Designing a minibinder for a SUF system NifU family Fe-S cluster assembly protein

Target sequence: MNTDQRALYEEVILEHNRHPRHYPKNPRGSTHHAHGFNPLCNDEIQVHLKVANDSIEDIGFEGAGCAICMASASMMAEAVHGKPLDEVERLFHRVHNMLAENAPAEGVGKLRVLEGVHEFPMRVKCATLPWHVLQAALEQNSETVCTEGPSPFCPQPSQPADETTSHSTKPASGQVAG

Starting binder: QMTIEEMIEYLKKVLKMSDEEYLKEYEKAKNSDDSDILLIMVIFAGGMGANMVKVGKEDHKQLLKILKKELKEQN

The two are predicted to dock like this:
């Protein structure tokens, strides 16, 4: 981490942590929602979208988390607000590759401040959680996004077993929980 | 701004703290005017709840490695 990266982290990450955009917020007329949890850092967020005309017309999020999770969520909300869904999907892949795979920070705008996070495996999960929750919201998936996979530390929405048993062939697969 | 050496010394101090001392330092750091203290204790700190100190110290160990490497390359 060089001097320029340090200064950028301090300026942008702290600003978005102290003054998160679209937070706390559930947009009027929201159409899509998802919930995510990172038990290692105890990050918990909910993302709410108003999706219309193949675009994210409005976005908000709620919850609490570490500084990197909150800043990532804030910058995500700012970056995808008002954008076409195909542009959001491209941005998601570029950001995810930068955070998880050390791909170049190209075409990610302000989110490039998070480029160094790939050196901190625990922070990769913090930084990516909001983006995975965004994707789950767009897919209208009611299951909690969890960075640690199936785990007693990853809470699920009420009655996830009933829902998976009656509606999903894969996760429920006729299986009885336990 | 702190020098690399000063950041290394601060990280060593933080890594030696008890859980209680760490949490006090985190709460103090949130209100600090020192941007490098904020970087270390707010940006590269753990999340919320019971794992905060453990996860934060893992990040501090990694940051310490990075800064020691950078210092060696300067000299």
């Amino acid at each position: 981490m060089n001097t320029d990266q340090r200064a950028l982290y301090e300026e942008v990450i702290l600003e978005h942590n102290r003054h998160p955009r679209h937070y706390p917020k559930n947009p009027r007329g929201s159409t899509h929602h998802a919930h995510g949890f990172n038990p290692l850092c105890n990050d918990e967020i909910q993302v709410h979208l108003k999706v219309a005309n193949d675009s994210i017309e409005d976005i908000g999020f709620e919850g609490a988390g570490c500084a990197i999770c909150m800043a990532s969520a804030s910058m995500m909300a700012e970056a995808v607000h008002g954008k076409p869904l195909d542009e959001v999907e491209r941005l998601f892949h570029r950001v995810h590759n930068m955070l998880a795979e050390n791909a170049p920070a190209e075409g990610v705008g302000k989110l490039r401040v998070l480029e160094g996070v790939h050196e901190f495996p625990m922070r990769v999960k913090c930084a990516t959680l909001p983006w995975h929750v965004l994707q789950a919201a767009l897919e209208q998936n009611s299951e909690t996004v969890c960075t640690e996979g199936p785990s007693p530390f990853c809470p699920q929405p009420s009655q996830p077993a009933d829902e998976t048993t009656s509606h999903s062939t894969k996760p429920a697969s006729g299986q009885v929980a336990g | 701004q702190m020098t690399i050496e000063e950041m290394i010394e601060y990280l060593k101090k933080v890594l030696k703290m008890s859980d209680e001392e760490y949490l006090k330092e985190y709460e103090k750091a949130k209100n600090s005017d020192d941007s490098d203290i904020l970087l270390i204790m707010v940006i590269f700190a753990g999340g919320m709840g019971a794992n905060m100190v453990k996860v934060g110290k893992e990040d501090h160990k990694q940051l310490l490695k990075i800064l020691k490497k950078e210092l060696k390359e300067q000299n």

Every structure and binding outcome here comes from computer modelling rather than measurement.

1. Q: Evaluate A45Y/E70R: is the predicted binder better, worse or equivalent? A: Far worse, with no reliable placement on the target. In the parent (the best design so far), Ala45 of helix 3 hydrogen-bonds through its backbone to target Arg123, and Glu70 of helix 4 grazes target Met1 and Asn2. Crowding by tyrosine or the charge reversal could be responsible. The parent stays.

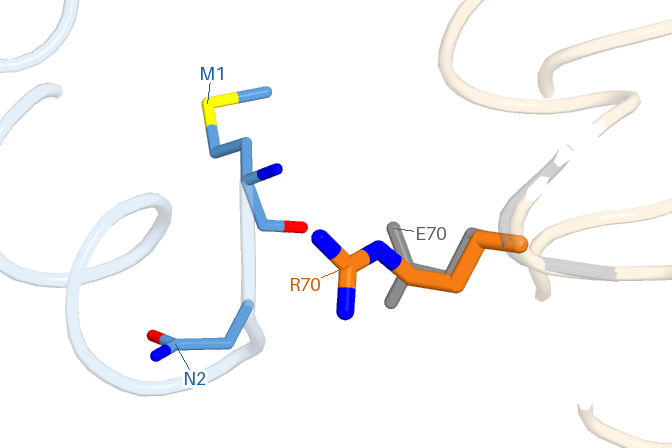
E70R near target Met1 and Asn2, with the variant laid onto the parent's pose (old side chain gray, new orange, target residues blue). Only one of the repeated predictions is pictured each time, with dashes for its possible hydrogen bonds; the description keeps to bonds found in a majority of the models.

2. Q: Assess whether M48R damages predicted binding. A: It doesn't; binding is expected to improve. Like methionine, this loop arginine hydrogen-bonds through its backbone to target Cys41 and Asn42 and lies against Gly65. It adds a hydrogen bond to the target's Asn42 backbone and packs against Ala64 in place of Asn42, while the bond from Ala45 to target Arg123 disappears. A long hydrogen-bond donor seems to suit this exposed backbone. The variant becomes the parent.

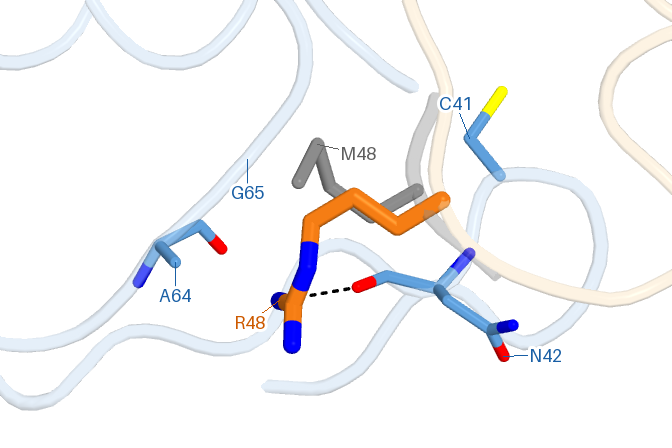
M48R with target Cys41, Asn42, Ala64 and Gly65.

3. Q: Any predicted binding penalty from L38Q? A: None, and no bonus either. In helix 3, glutamine keeps leucine's contact with target Leu14 and adds a hydrogen bond to Arg18. That bond may merely offset the loss of hydrophobic character. The parent is unchanged.

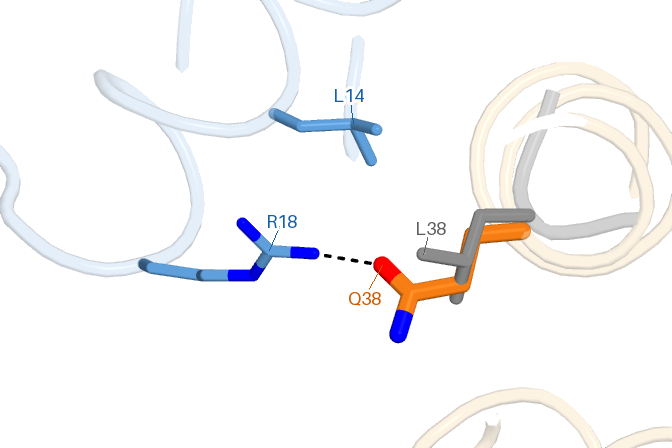
L38Q with target Leu14 and Arg18.

4. Q: Is D36E/I43N/I66L/E70Q likely to strengthen binding? A: No, it probably weakens it greatly, and the modelled complex is uncertain. In the parent, Asp36 forms a salt bridge with target Arg6, Ile43 rests on Ile13, Leu14 and Ile68, Ile66 meets Glu119 and Phe120, and Glu70 bonds to the Met1 backbone. Polar asparagine on the hydrophobic patch under Ile43 is a plausible culprit, though it is not tested alone. The variant is dropped.

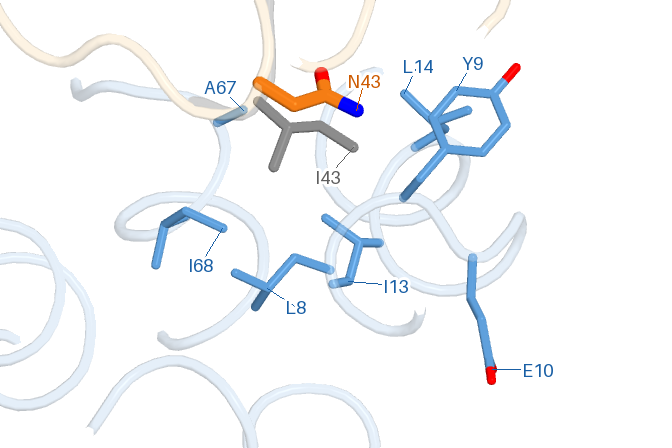
I43N with target residues including Ile13, Leu14 and Ile68.

5. Q: Evaluate the effect of L38F/V55I on affinity. A: Predicted affinity decreases. Phe38 still meets target Leu14, but the binder's Ile43 no longer does. In helix 4, Val55 sits against target Met122, whereas isoleucine only brushes it and its neighbours. Either larger side chain may disturb the fit, and neither is kept.

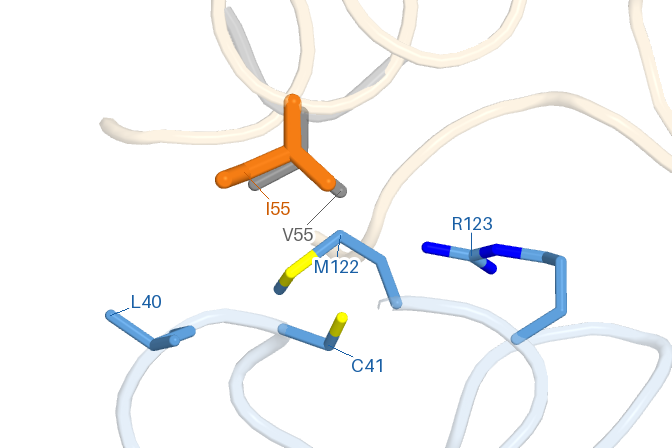
V55I with target Leu40, Cys41, Met122 and Arg123.

6. Q: In what direction, if any, would D59T move predicted binding? A: It stays about level. Asp59 in helix 4 forms a salt bridge with target Arg123; threonine gives this up but packs against both Arg123 and Phe120. New hydrogen bonds, from the Ile43 and Phe44 backbones to target Arg123 and from Asn51 to the target's Leu40 backbone, may compensate. The parent keeps Asp59.

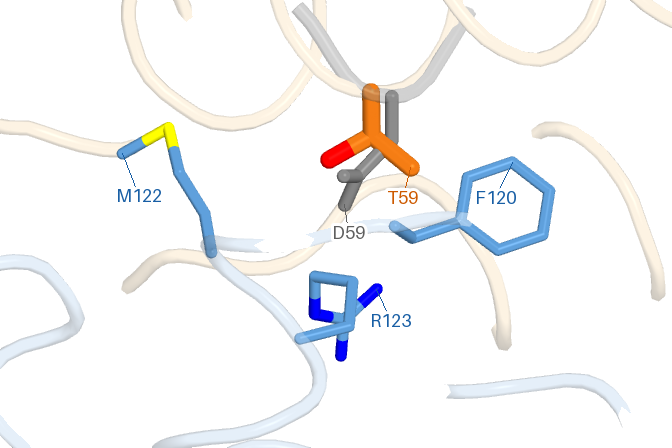
D59T with target Phe120, Met122 and Arg123.

7. Q: Evaluate M7F/I66E: is the predicted binder better, worse or equivalent? A: Far worse, and no dependable binding mode emerges. Met7 of helix 1 had leaned on target Arg6, and Ile66 on Glu119 and Phe120. Glutamate would put a negative charge beside an acid and an aromatic ring, a likely mismatch, although bulky Phe7 may contribute. Both are discarded.

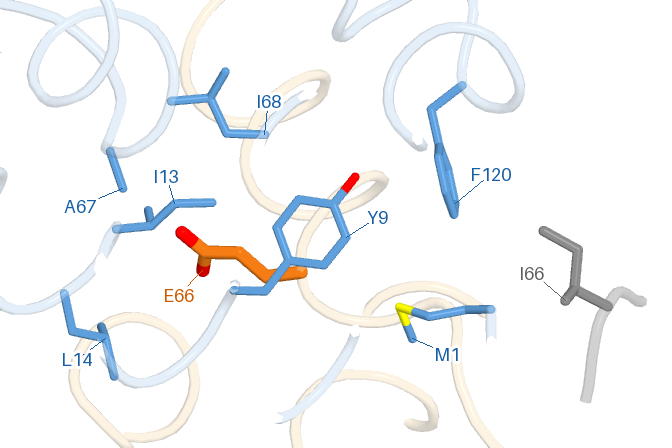
I66E with target residues including Tyr9, Ile68 and Phe120, the variant laid onto the parent's pose.

8. Q: Assess whether F44Y/G47T damages predicted binding. A: It doesn't; the model favors the variant. Tyr44 in helix 3 preserves the contact with target Phe120. Loop residue Gly47 hardly reached the target, whereas threonine packs against its Cys41 and hydrogen-bonds to Arg123, which may explain the gain, though the mutations are not separated. Glu70 gains a salt bridge to target Arg6 as Met7 and Asp36 lose their hold on it, and Ser35 releases target Glu10. This is the new parent.

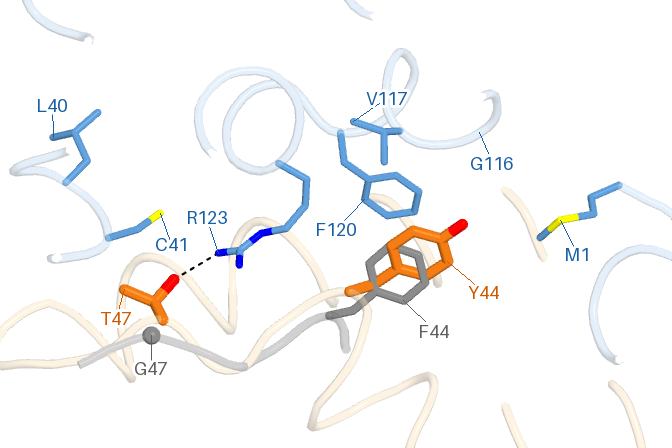
F44Y/G47T with target residues including Cys41, Phe120 and Arg123.

9. Q: Any predicted binding penalty from L38E/D59N? A: Yes, a large one. Glu38 stays on target Leu14 and gains a salt bridge with Arg18. Asn59 still touches target Arg123 but cannot pair charges with it, and Thr47 loses its bond to that arginine. New backbone bonds to it from Ile43 and Tyr44 apparently do not make up the difference. Either mutation could be at fault, and the parent stands.

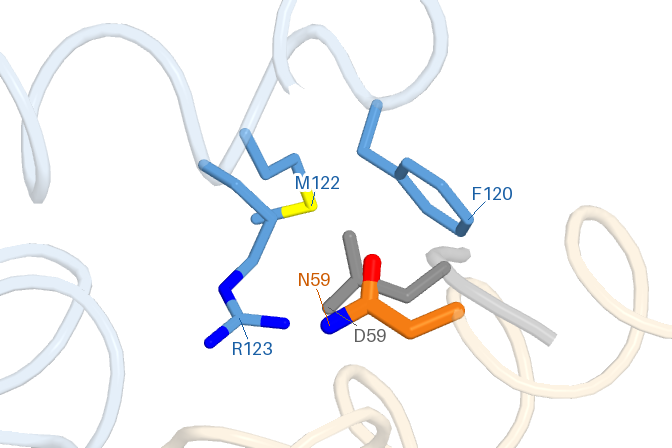
D59N with target Phe120, Met122 and Arg123.

10. Q: Is Q1S/A50P likely to strengthen binding? A: Yes, the predicted gain is large. Neither loop position makes a lasting target contact, before or after. Elsewhere, Ile43 gains packing with target Ile68 and Tyr44 with Arg123, while Thr47 loses its bond to Arg123. Proline may stiffen the loop in a useful shape, but direct contacts do not explain the result. Both mutations carry forward.

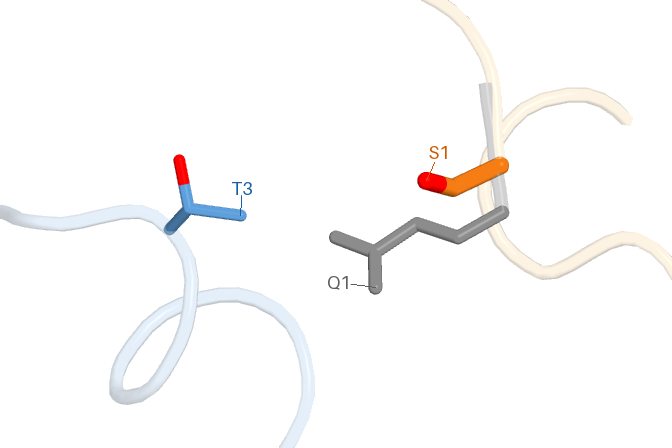
Q1S with target Thr3.

11. Q: Evaluate the effect of L39V/V55A/E58D/I66A on affinity. A: Predicted affinity falls sharply, and the binder's position becomes unreliable. In the parent, Leu39 covers target Arg6 and Glu10, Val55 meets Met122, and Ile66 meets Glu119 and Phe120; Glu58 has no regular partner. Every side chain shrinks, probably removing too much packing at once. The parent is retained.

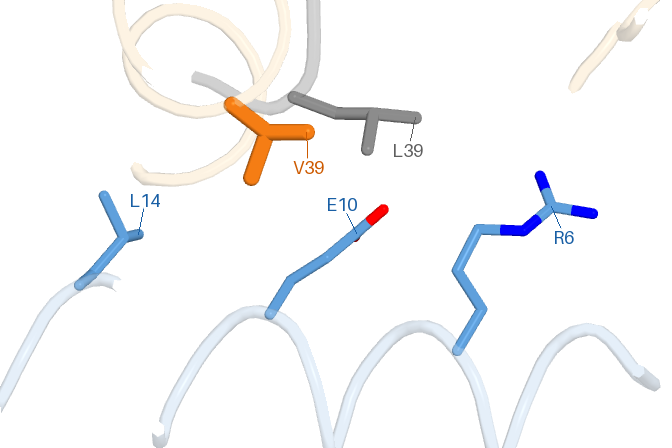
L39V with target Arg6, Glu10 and Leu14.

12. Q: In what direction, if any, would D59T move predicted binding in the current parent? A: Steeply downward. This time threonine touches only target Phe120, giving up both the salt bridge and the packing with Arg123. The binder also loses Tyr44's packing and Ala45's backbone bond with that arginine, plus Ile43's contact with target Ile68. Gains at target Cys41 and a Tyr44 backbone bond to Arg123 seem insufficient. A mutation that was neutral in variant 6 is costly in this setting, so Asp59 stays.

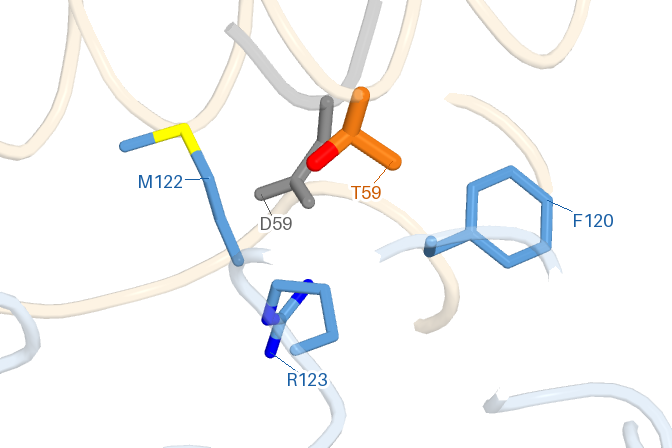
D59T with target Phe120, Met122 and Arg123.

13. Q: Evaluate L39I/D59T: is the predicted binder better, worse or equivalent? A: Roughly equivalent. In helix 3, Ile39 meets target Glu10 and Leu14, where leucine met Arg6 and Glu10. Thr59 packs against target Phe120 and hydrogen-bonds to Arg123, and Tyr44 now bonds to target Glu10, although Ile43 loses some packing. Since only L39I distinguishes this from variant 12, it offsets the predicted cost of D59T, perhaps by reseating helix 3. The parent does not change.

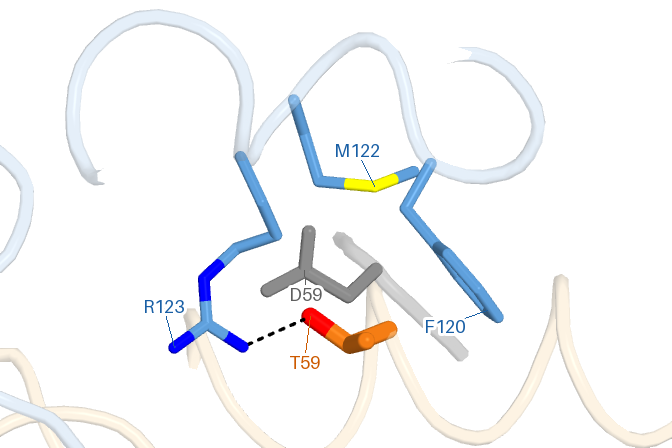
D59T with target Phe120, Met122 and Arg123.

14. Q: Assess whether Y44I/A45S damages predicted binding. A: It does; modelled binding suffers badly. Tyr44 spans target Val117, Phe120 and Arg123, whereas isoleucine packs only against Phe120 and makes a backbone bond to Arg123. Ser45 loses alanine's backbone bond to that arginine. Despite added contacts from Thr47 and Arg48, the site appears to need the broad ring, though serine may share the blame. Neither is adopted.

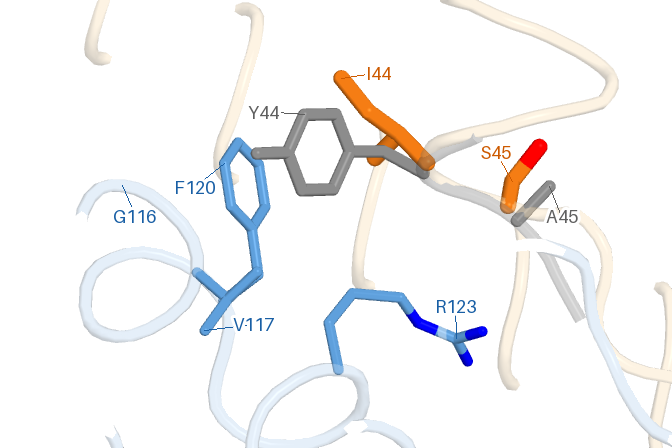
Y44I/A45S with target Gly116, Val117, Phe120 and Arg123.

15. Q: Any predicted binding penalty from M7A/L39R/A45P/P50K? A: Yes, a heavy one. Ala7 loses a marginal contact with target Arg6, and Arg39 leaves that residue too, packing against Glu10 without a salt bridge. Pro45 keeps the backbone bond to target Arg123, and Lys50 is as detached as proline was. Packing is lost at target Ala64, Ile68 and Arg123, despite some gains elsewhere. Adding proline to a helix and removing it from a loop could both distort the binder. The parent remains.

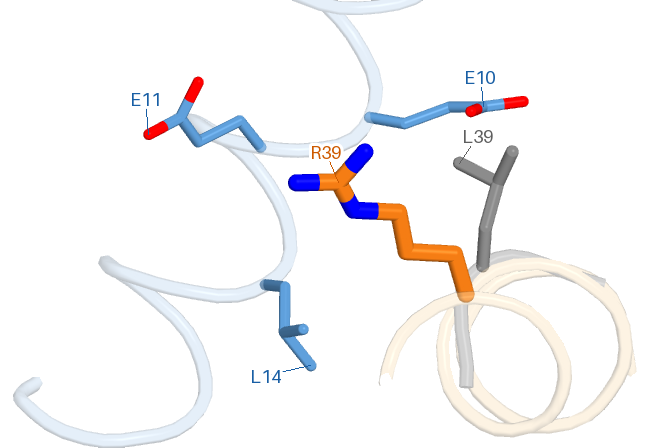
L39R with target Glu10, Glu11 and Leu14, the parent laid onto the variant's pose.

16. Q: Is L38Q/L39I/D59T/H60L likely to strengthen binding? A: Yes, likely. Gln38 trades packing with target Leu14 for a hydrogen bond to Arg18, and Ile39 moves from Arg6 to Leu14 while keeping Glu10. Thr59 replaces the salt bridge with packing against target Phe120 and Arg123. Tyr44 gives up packing with target Arg123 but reaches Tyr9 and bonds to Glu10, while Ile43 leaves Leu14 and Ile68. Position 60 in helix 4 has no persistent contact either way. Comparison with variant 13 points to L38Q, H60L or both as the added benefit. All four enter the parent.

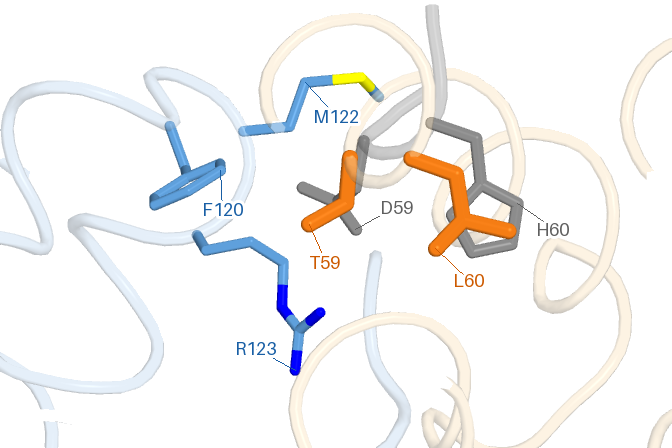
D59T/H60L with target Phe120, Met122 and Arg123.

17. Q: Evaluate the effect of N51Y on affinity. A: There is no discernible effect on predicted affinity. Asparagine and tyrosine at this loop position both rest against target Leu40, and the larger ring finds no further steady partner. Asn51 stays.

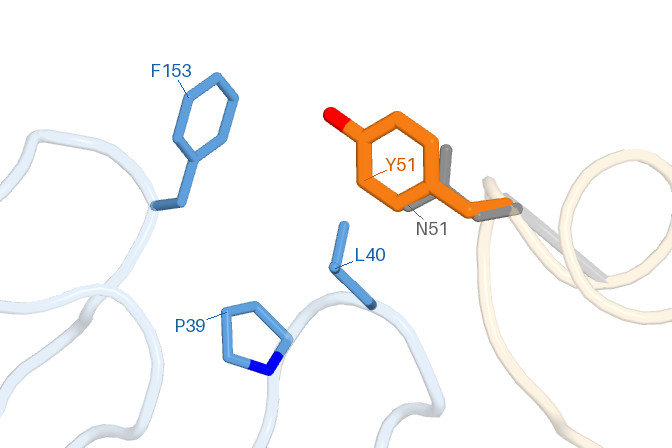
N51Y with target Pro39, Leu40 and Phe153.

The best design overall is variant 16, which carries Q1S/L38Q/L39I/F44Y/G47T/M48R/A50P/D59T/H60L. It is predicted to bind far better than the starting binder, with a confidently modelled interface.

Final binder: SMTIEEMIEYLKKVLKMSDEEYLKEYEKAKNSDDSDIQIIMVIYAGTRGPNMVKVGKETLKQLLKILKKELKEQN

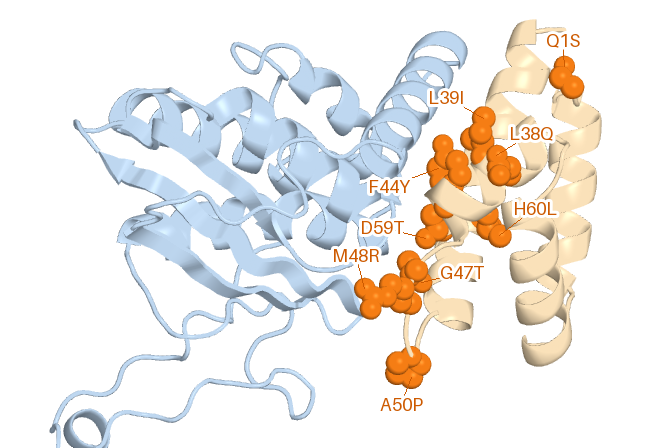
The final complex, with the target pale blue, the binder pale orange and side chains that differ from the start as orange spheres.

For this target, the predictions favor a binder whose helix 3 offers hydrophobic side chains at 39 and 43 to the target's Glu10, Ile13 and Leu14, and an aromatic at 44, where tyrosine reaches target Tyr9, Glu10 and Phe120. Glutamine at 38 can bond to target Arg18, though alone it brings no predicted gain. In the loop, they favor Arg48 against the target backbone at Cys41, Asn42 and Ala64, along with Thr47 and Pro50, each introduced with a partner mutation. Helix 4 supplies Val55 for target Leu40 and Met122, Ile66 for Glu119 and Phe120, and Glu70 for Arg6. Position 59 appears to need contact with target Arg123, through aspartate or, in a suitable background, threonine.

The predictions disfavor variants that put polar or charged residues at 43 or 66, remove the ring at 44, replace Ala45, resize Val55 or shrink several packing residues together. These warnings all rest on combined mutations, so the blame on any one position remains an inference.